# Tuning a minibinder against ribosome-binding factor A

The binder covers a mixed surface on ribosome-binding factor A from Spirochaetota: a charged N-terminal helix, a patch of strands and loops with exposed backbone and hydrophobic side chains, and the largely nonpolar face of the C-terminal helix.

Target: MDQKRLKRLEELLKEEIASLIASGEVRDPRVNTFVSVTRVEPSRDGSTAKVWVSCLSEEEGAAALAAQGLNSAAGFIQSQIGRRVRLRLTPVLRFLEDRGIREGFEMTEKIKEILKE

Starting 93-residue minibinder: SRALRAFANAMARLSEEELRIAMKYAQRGEPEKLVEYLRRALKSLDPENADEIDHIIDLVDAALEDKEFFRTSADYATFFILLYHIMRALAAQ

Backbone model:
């Protein structure tokens, strides 16, 4: 899969997963609407995808618990994506706590722009 | 800066209900409503520094207009989460 298609898949997955979380369709009590998808990294063939999540709660371990809940629901989420969008292969999902500012480097630079004022 | 300090202090005082409302607008990809809501909520929490808060909110509003950077609704939610955490950290200094 070329870079354009991988980027398009990344954005599609990010949007669909975020929508499922925001609507409350993921019914695990560790997952609430304060959870956000911060980064998606599909494999080159699109068969798997890593999904990093963060949450608004400052409680220690909140993002880790959210990732655990999402992994418990990963099959459900994959199934919902397959029903909502046409993909040749719907990726197997692995959810990870976002402990740093990996893809958030660009977002952090945007915020730093504001802070310099 | 003074404006940034006032903004951070007000952001740190947002209640769980206010955070939920702001997060809802961000998750729905509604940056104009997010900005309008934050402006009203933060100025209500600290009316003495309303001009300082407006200044930072105007900068946030301008930043959220970059549609090449904000491509999915999740990008707005990530922005708000990071902004909130950074402001909480600044207010704690």
């Amino acid at each position: 899969m070329d870079q354009k298609r991988l980027k398009r898949l990344e954005e599609l997955l990010k949007e669909e997963i975020a929508s499922l979380i925001a609507s409350g369709e993921v019914r695990d009590p560790r997952v609430n609407t304060f959870v956000s998808v911060t980064r998606v990294e599909p494999s080159r063939d699109g068969s798997t995808a890593k999904v990093w999540v963060s949450c608004l709660s400052e409680e220690e371990g909140a993002a880790a618990l959210a990732a655990q809940g999402l992994n418990s629901a990963a099959g459900f989420i994959q199934s919902q994506i397959g029903r909502r969008v046409r993909l040749r292969l719907t990726p197997v999902l692995r959810f990870l706590e976002d402990r740093g500012i990996r893809e958030g480097f660009e977002m952090t630079e945007k915020i730093k722009e504001i802070l310099k004022e | 800066s003074r404006a940034l300090r006032a903004f951070a202090n007000a952001m740190a005082r947002l209640s769980e209900e206010e955070l939920r409302i702001a997060m809802k607008y961000a998750q729905r990809g509604e940056p104009e409503k997010l900005v309008e809501y934050l402006r009203r909520a933060l100025k209500s929490l600290d009316p003495e520094n309303a001009d300082e808060i407006d200044h930072i909110i105007d900068l946030v509003d301008a930043a959220l207009e970059d549609k090449e950077f904000f491509r999915t609704s999740a990008d707005y939610a990530t922005f708000f989460i990071l902004l909130y955490h950074i402001m909480r950290a600044l207010a704690a200094q």

All structures and binding changes here are computed, not measured in the lab. Each mutant is built on and compared with the parent sequence, meaning the best design so far. Residues belong to the binder unless marked as the target's.

## 1. M23F

The prediction for M23F is that binding is up. In helix 2, M23 touches only target F34, whereas phenylalanine also reaches target T33 and L56. The broader ring probably covers this hydrophobic patch more fully. M23F is carried forward.

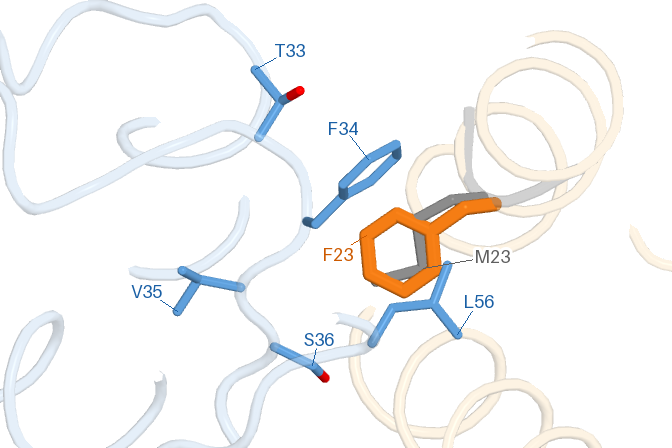
M23F near target T33, F34 and L56, with the old side chain gray, the new one orange and target residues blue. Only one of the repeated predictions is pictured each time, with dashes for its possible hydrogen bonds; the description keeps to bonds found in a majority of the models.

## 2. L4Y+F80N

Against the parent sequence, L4Y+F80N loses heavily on predicted affinity. In the parent, L4 rests on target L115 and F80 on target L56. The mutant cannot be placed reliably, so its contacts are unknown. Losing a hydrophobic ring from helix 5 is a plausible cause, but the bulkier tyrosine in helix 1 could also contribute.

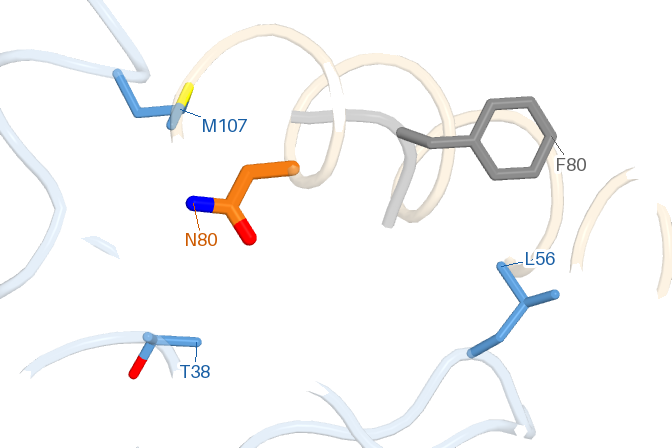
F80N, laid onto the earlier design's pose, near target T38, L56 and M107.

## 3. L82G+I86M

When L82G+I86M is modeled, the complex is stabilized. Position 82 in helix 5 gives up target I101 and M107 and only grazes target I111. Position 86 shifts from target I111 and L115 to target T108, I111 and K112. Flexible methionine may follow the target helix better, or glycine may relieve crowding. Both mutations are kept.

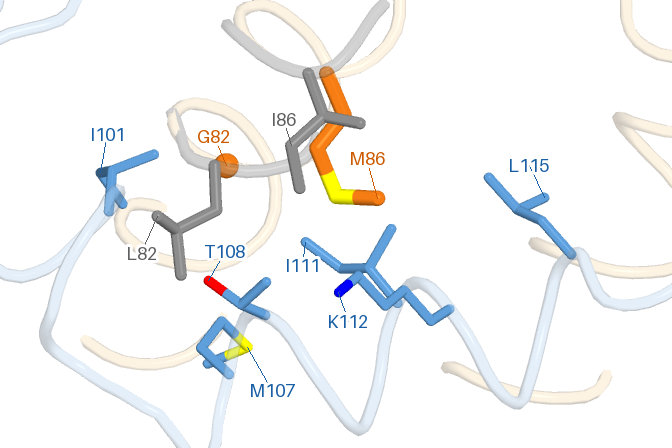
L82G+I86M near target M107, T108, I111 and K112.

## 4. R20K

After R20K, the binder is predicted to hold the target more tightly than the parent sequence does. Either side chain lies against target F34, so the benefit may be indirect: K24, a turn along helix 2, gains a hydrogen bond to target T33 and packing on target F34. R20K is kept.

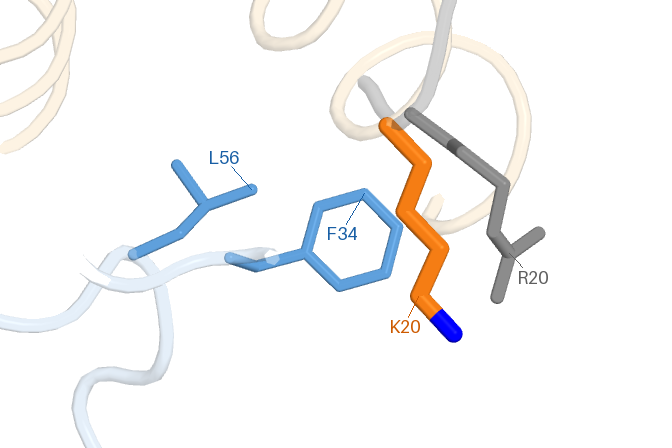
R20K beside target F34 and L56.

## 5. T78D+L83Q

For T78D+L83Q, computed binding is sharply down. In helix 5, T78 hydrogen-bonds to target S36 and the backbone of target V37. Aspartate loses both bonds and puts a negative charge near target E103. Meanwhile, position 83 trades hydrophobic contact with target I111 for a hydrogen bond to target T108. Either change could be costly.

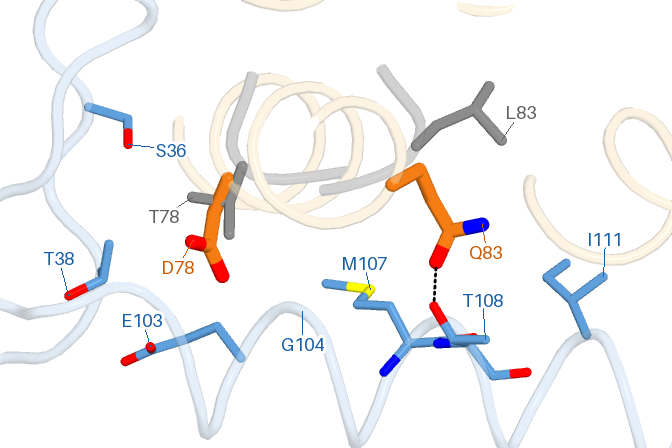
T78D+L83Q near target S36, E103, T108 and I111.

## 6. D75E+H85S

D75E+H85S trails the parent sequence in predicted affinity. Early in helix 5, E75 preserves the salt bridge to target K14. Further along, S85 hydrogen-bonds to target E58 but lacks histidine's bond to the backbone of target L56. That loss may matter, as may the contacts shed by F23 and K24.

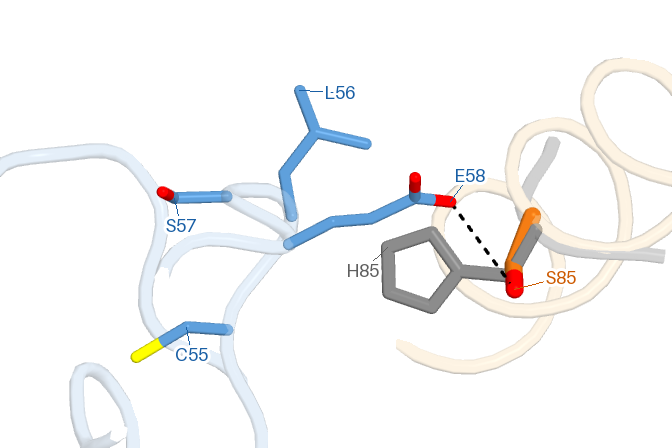
H85S beside target C55, L56, S57 and E58.

## 7. T72H+H85N

With T72H+H85N, the modeled complex is destabilized. In the loop before helix 5, H72 keeps threonine's packing on target E11 and K14 and adds hydrogen bonds to target E11 and E15. N85, however, lets go of target L56 and E58 and finds no stable partner. Together with the H85S mutant, this suggests that histidine's reach is useful at position 85.

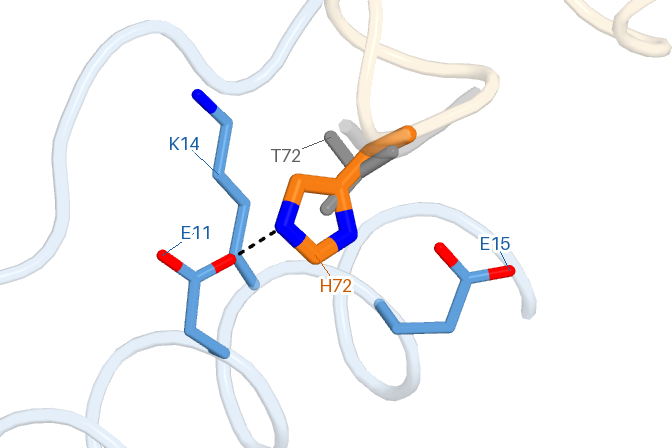
T72H beside target E11, K14 and E15.

## 8. F79W

After F79W, the binder is expected to grip more loosely than the parent sequence. F79 in helix 5 sits against target M107, I111 and I114, and tryptophan retains only the first two. F23 and K24 lose contacts too, so the larger ring may shift how the binder sits.

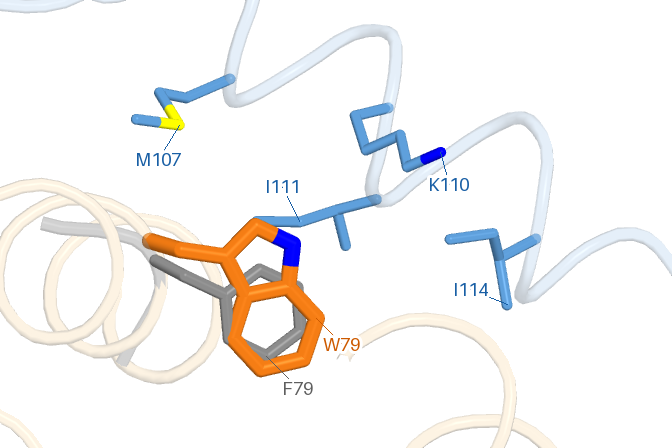
F79W near target M107, K110, I111 and I114.

## 9. M86Y+R88K

The call for M86Y+R88K is that predicted binding is flat. Tyrosine keeps target I111 and K112 while exchanging target T108 for L115, and lysine maintains the salt bridge to target E58. This end of helix 5 seems to tolerate swaps that preserve packing and charge. The parent sequence stays.

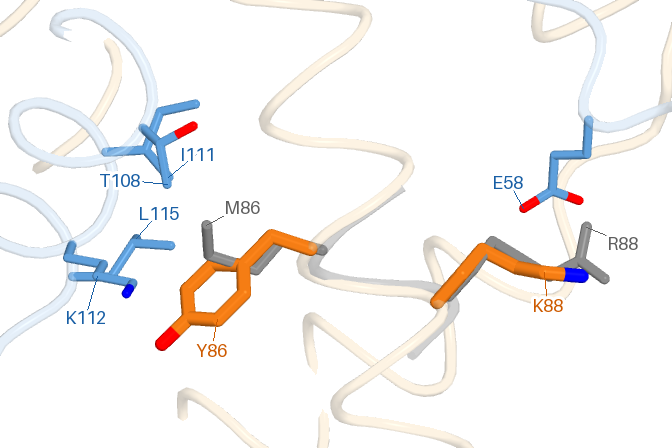
M86Y+R88K near target E58, I111, K112 and L115.

## 10. T72R

T72R falls far behind the parent sequence on computed affinity. Arginine forms a salt bridge with target E11 but gives up threonine's packing on target E11 and K14. The backbone of neighboring S73 also loses its hydrogen bond to target E15. The loop's close fit appears to be worth more than an extra charge pair.

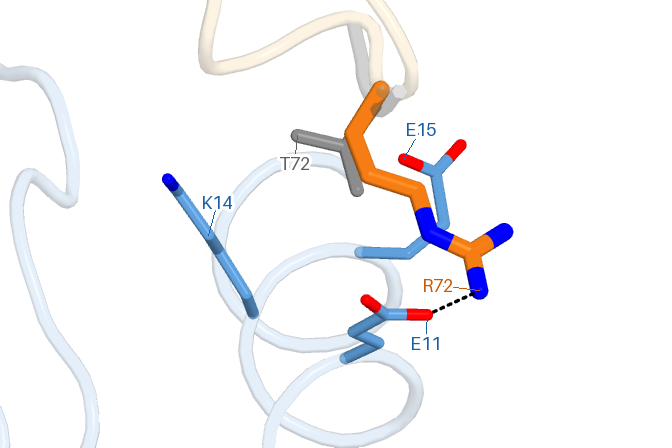
T72R beside target E11, K14 and E15.

## 11. Q27M

When Q27M is modeled, the complex is strongly destabilized. Q27 in helix 2 touches target A22 and hydrogen-bonds to the backbone of target T33. Methionine reaches target A18 and A22 but cannot replace that bond, and K24 loses its own bond to target T33. Extra nonpolar contact apparently does not repay these polar losses.

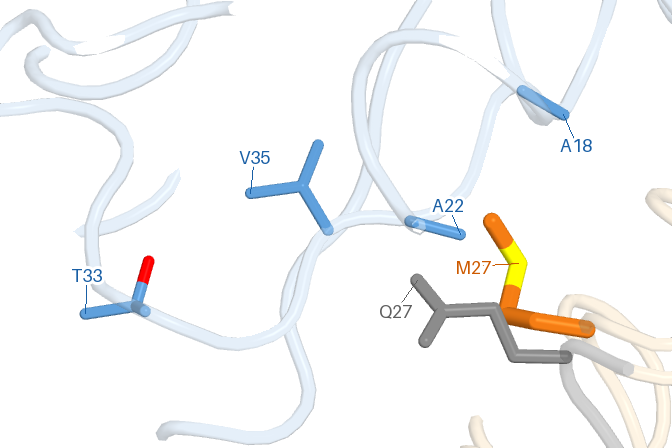
Q27M near target A18, A22, T33 and V35.

## 12. R71K

After R71K, the binder is predicted to hold on about as tightly as the parent sequence. This loop residue stops packing against target E11 but keeps the salt bridge, suggesting that charge is its main contribution. R71 is retained.

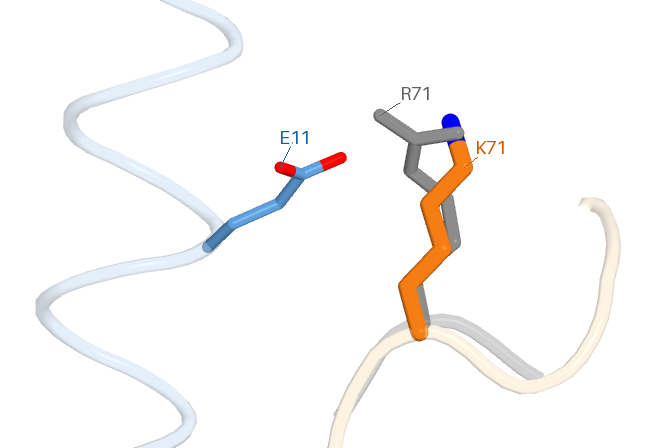
R71K beside target E11.

## 13. A63G+R88K

For A63G+R88K, predicted binding is up. In helix 4, G63 only brushes target I114, where alanine makes fuller contact, while L59 picks up target L115 and K116. K88 keeps the salt bridge to target E58 without arginine's packing. Removing the methyl group may let helix 4 settle differently, but neither mutation is tested alone. Both are carried forward.

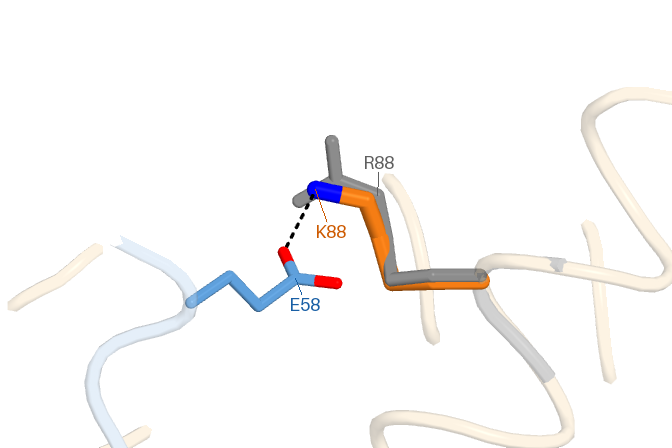
R88K beside target E58.

## 14. K20R+T72S

Against the parent sequence, K20R+T72S loses on predicted affinity. R20 still meets target F34, but K24 no longer does, reversing part of the change seen with R20K. Serine lacks threonine's methyl group and its packing on target E11 and K14, only skimming target K14 and E15. Both mutations may contribute.

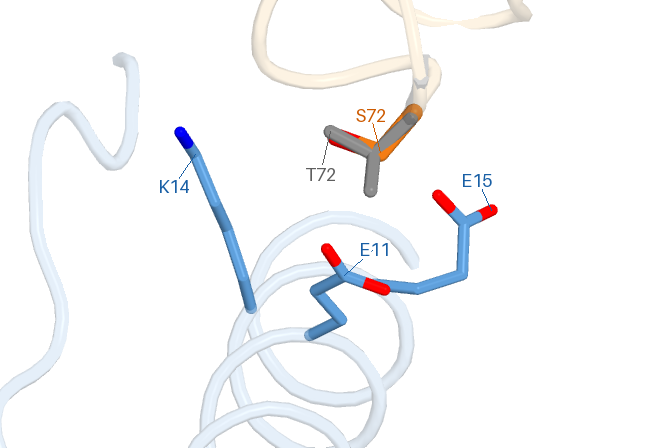
T72S beside target E11, K14 and E15.

## 15. K20W+I81L

Modeling K20W+I81L gives a much less stable complex. W20 stays on target F34, and L81 in helix 5 adds target S54 to isoleucine's contacts with target C55 and L56. F80 does come off target L56, but the contacts do not readily explain so large a drop.

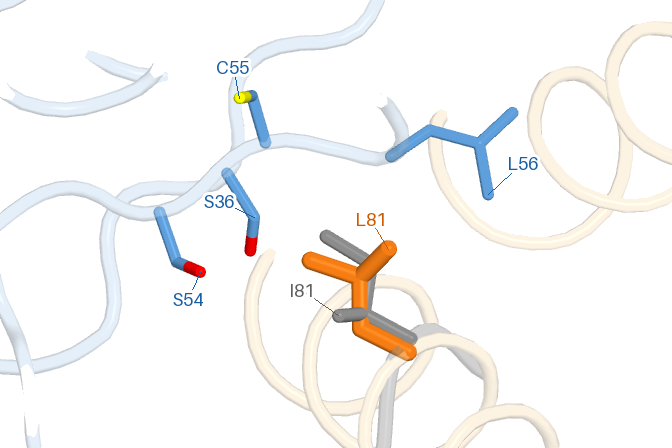
I81L near target S36, S54, C55 and L56.

## 16. L19I+T78V

After L19I+T78V, the binder's computed hold is looser than that of the parent sequence. In helix 2, I19 makes fuller contact with target L56 than leucine does. Valine matches threonine's shape and keeps target T38 and M107, but cannot hydrogen-bond to target S36 and V37. The missing hydroxyl is the likelier cause, consistent with the T78D mutant, though neither isolates it.

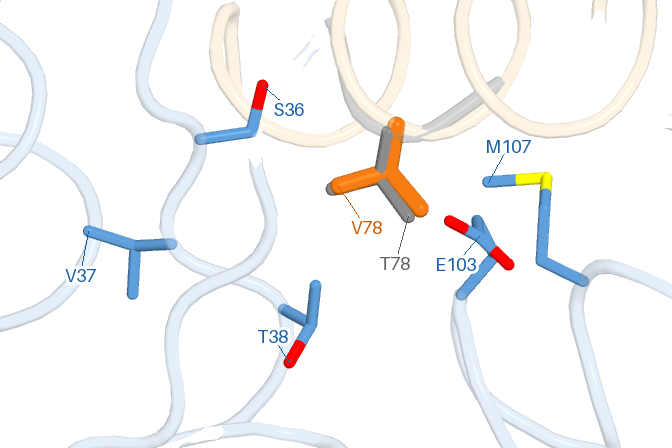
T78V near target S36, V37, T38 and M107.

## 17. Q27K+R71P

The prediction for Q27K+R71P is that binding is far down. K27 keeps the bond to the backbone of target T33 but leaves target A22, and K24 loses target A22, T33 and F34. Proline still touches target E11 but removes the salt bridge and may constrain the loop. Either site could be responsible.

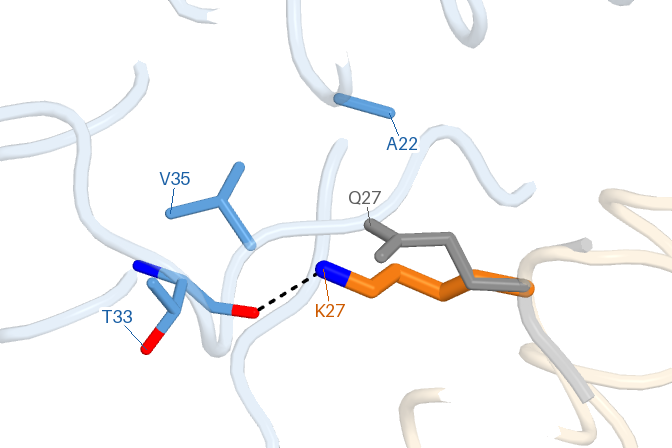
Q27K near target A22, T33 and V35.

## The best design and what this target wants

The best design comes from mutant 13 and carries R20K+M23F+A63G+L82G+I86M+R88K. It is predicted to bind far better than the start, with a confidently modeled interface.

Final sequence: SRALRAFANAMARLSEEELKIAFKYAQRGEPEKLVEYLRRALKSLDPENADEIDHIIDLVDAGLEDKEFFRTSADYATFFIGLYHMMKALAAQ

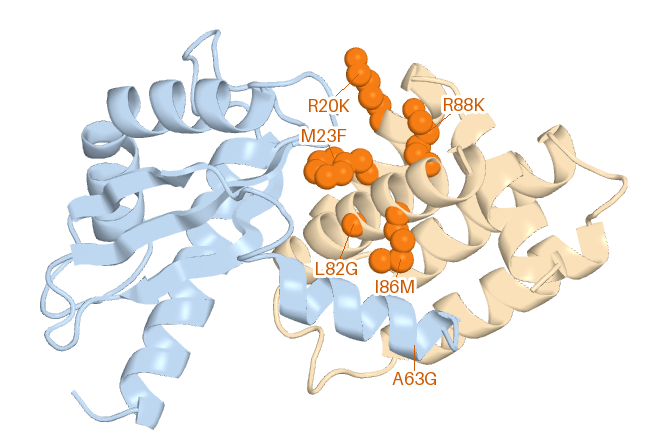
The final complex, with the target pale blue, the binder pale orange and side chains that differ from the start as orange spheres.

On the target's strands and loops, the predictions favor hydrophobic cover combined with well-placed hydrogen bonds. K20 and F23 lie on target F34, while F23, F80 and I81 surround target L56. K24, Q27, T78 and H85 bond to the target's backbone, with the most direct evidence for keeping glutamine at 27.

Along the target's C-terminal helix, they favor phenylalanine at 79 and a sizeable packing residue such as methionine at 86, with glycine accommodated at 63 and 82. The target's charged patches suit a positive residue at 71 for target E11, an acid at 75 for target K14 and a positive residue at 88 for target E58, plus a compact threonine at 72.

The predictions argue against arginine at 72, tryptophan at 79 and methionine at 27. Less directly, the paired mutations warn against making 80 or 83 polar and against giving up the hydrogen bonds of T78 and H85.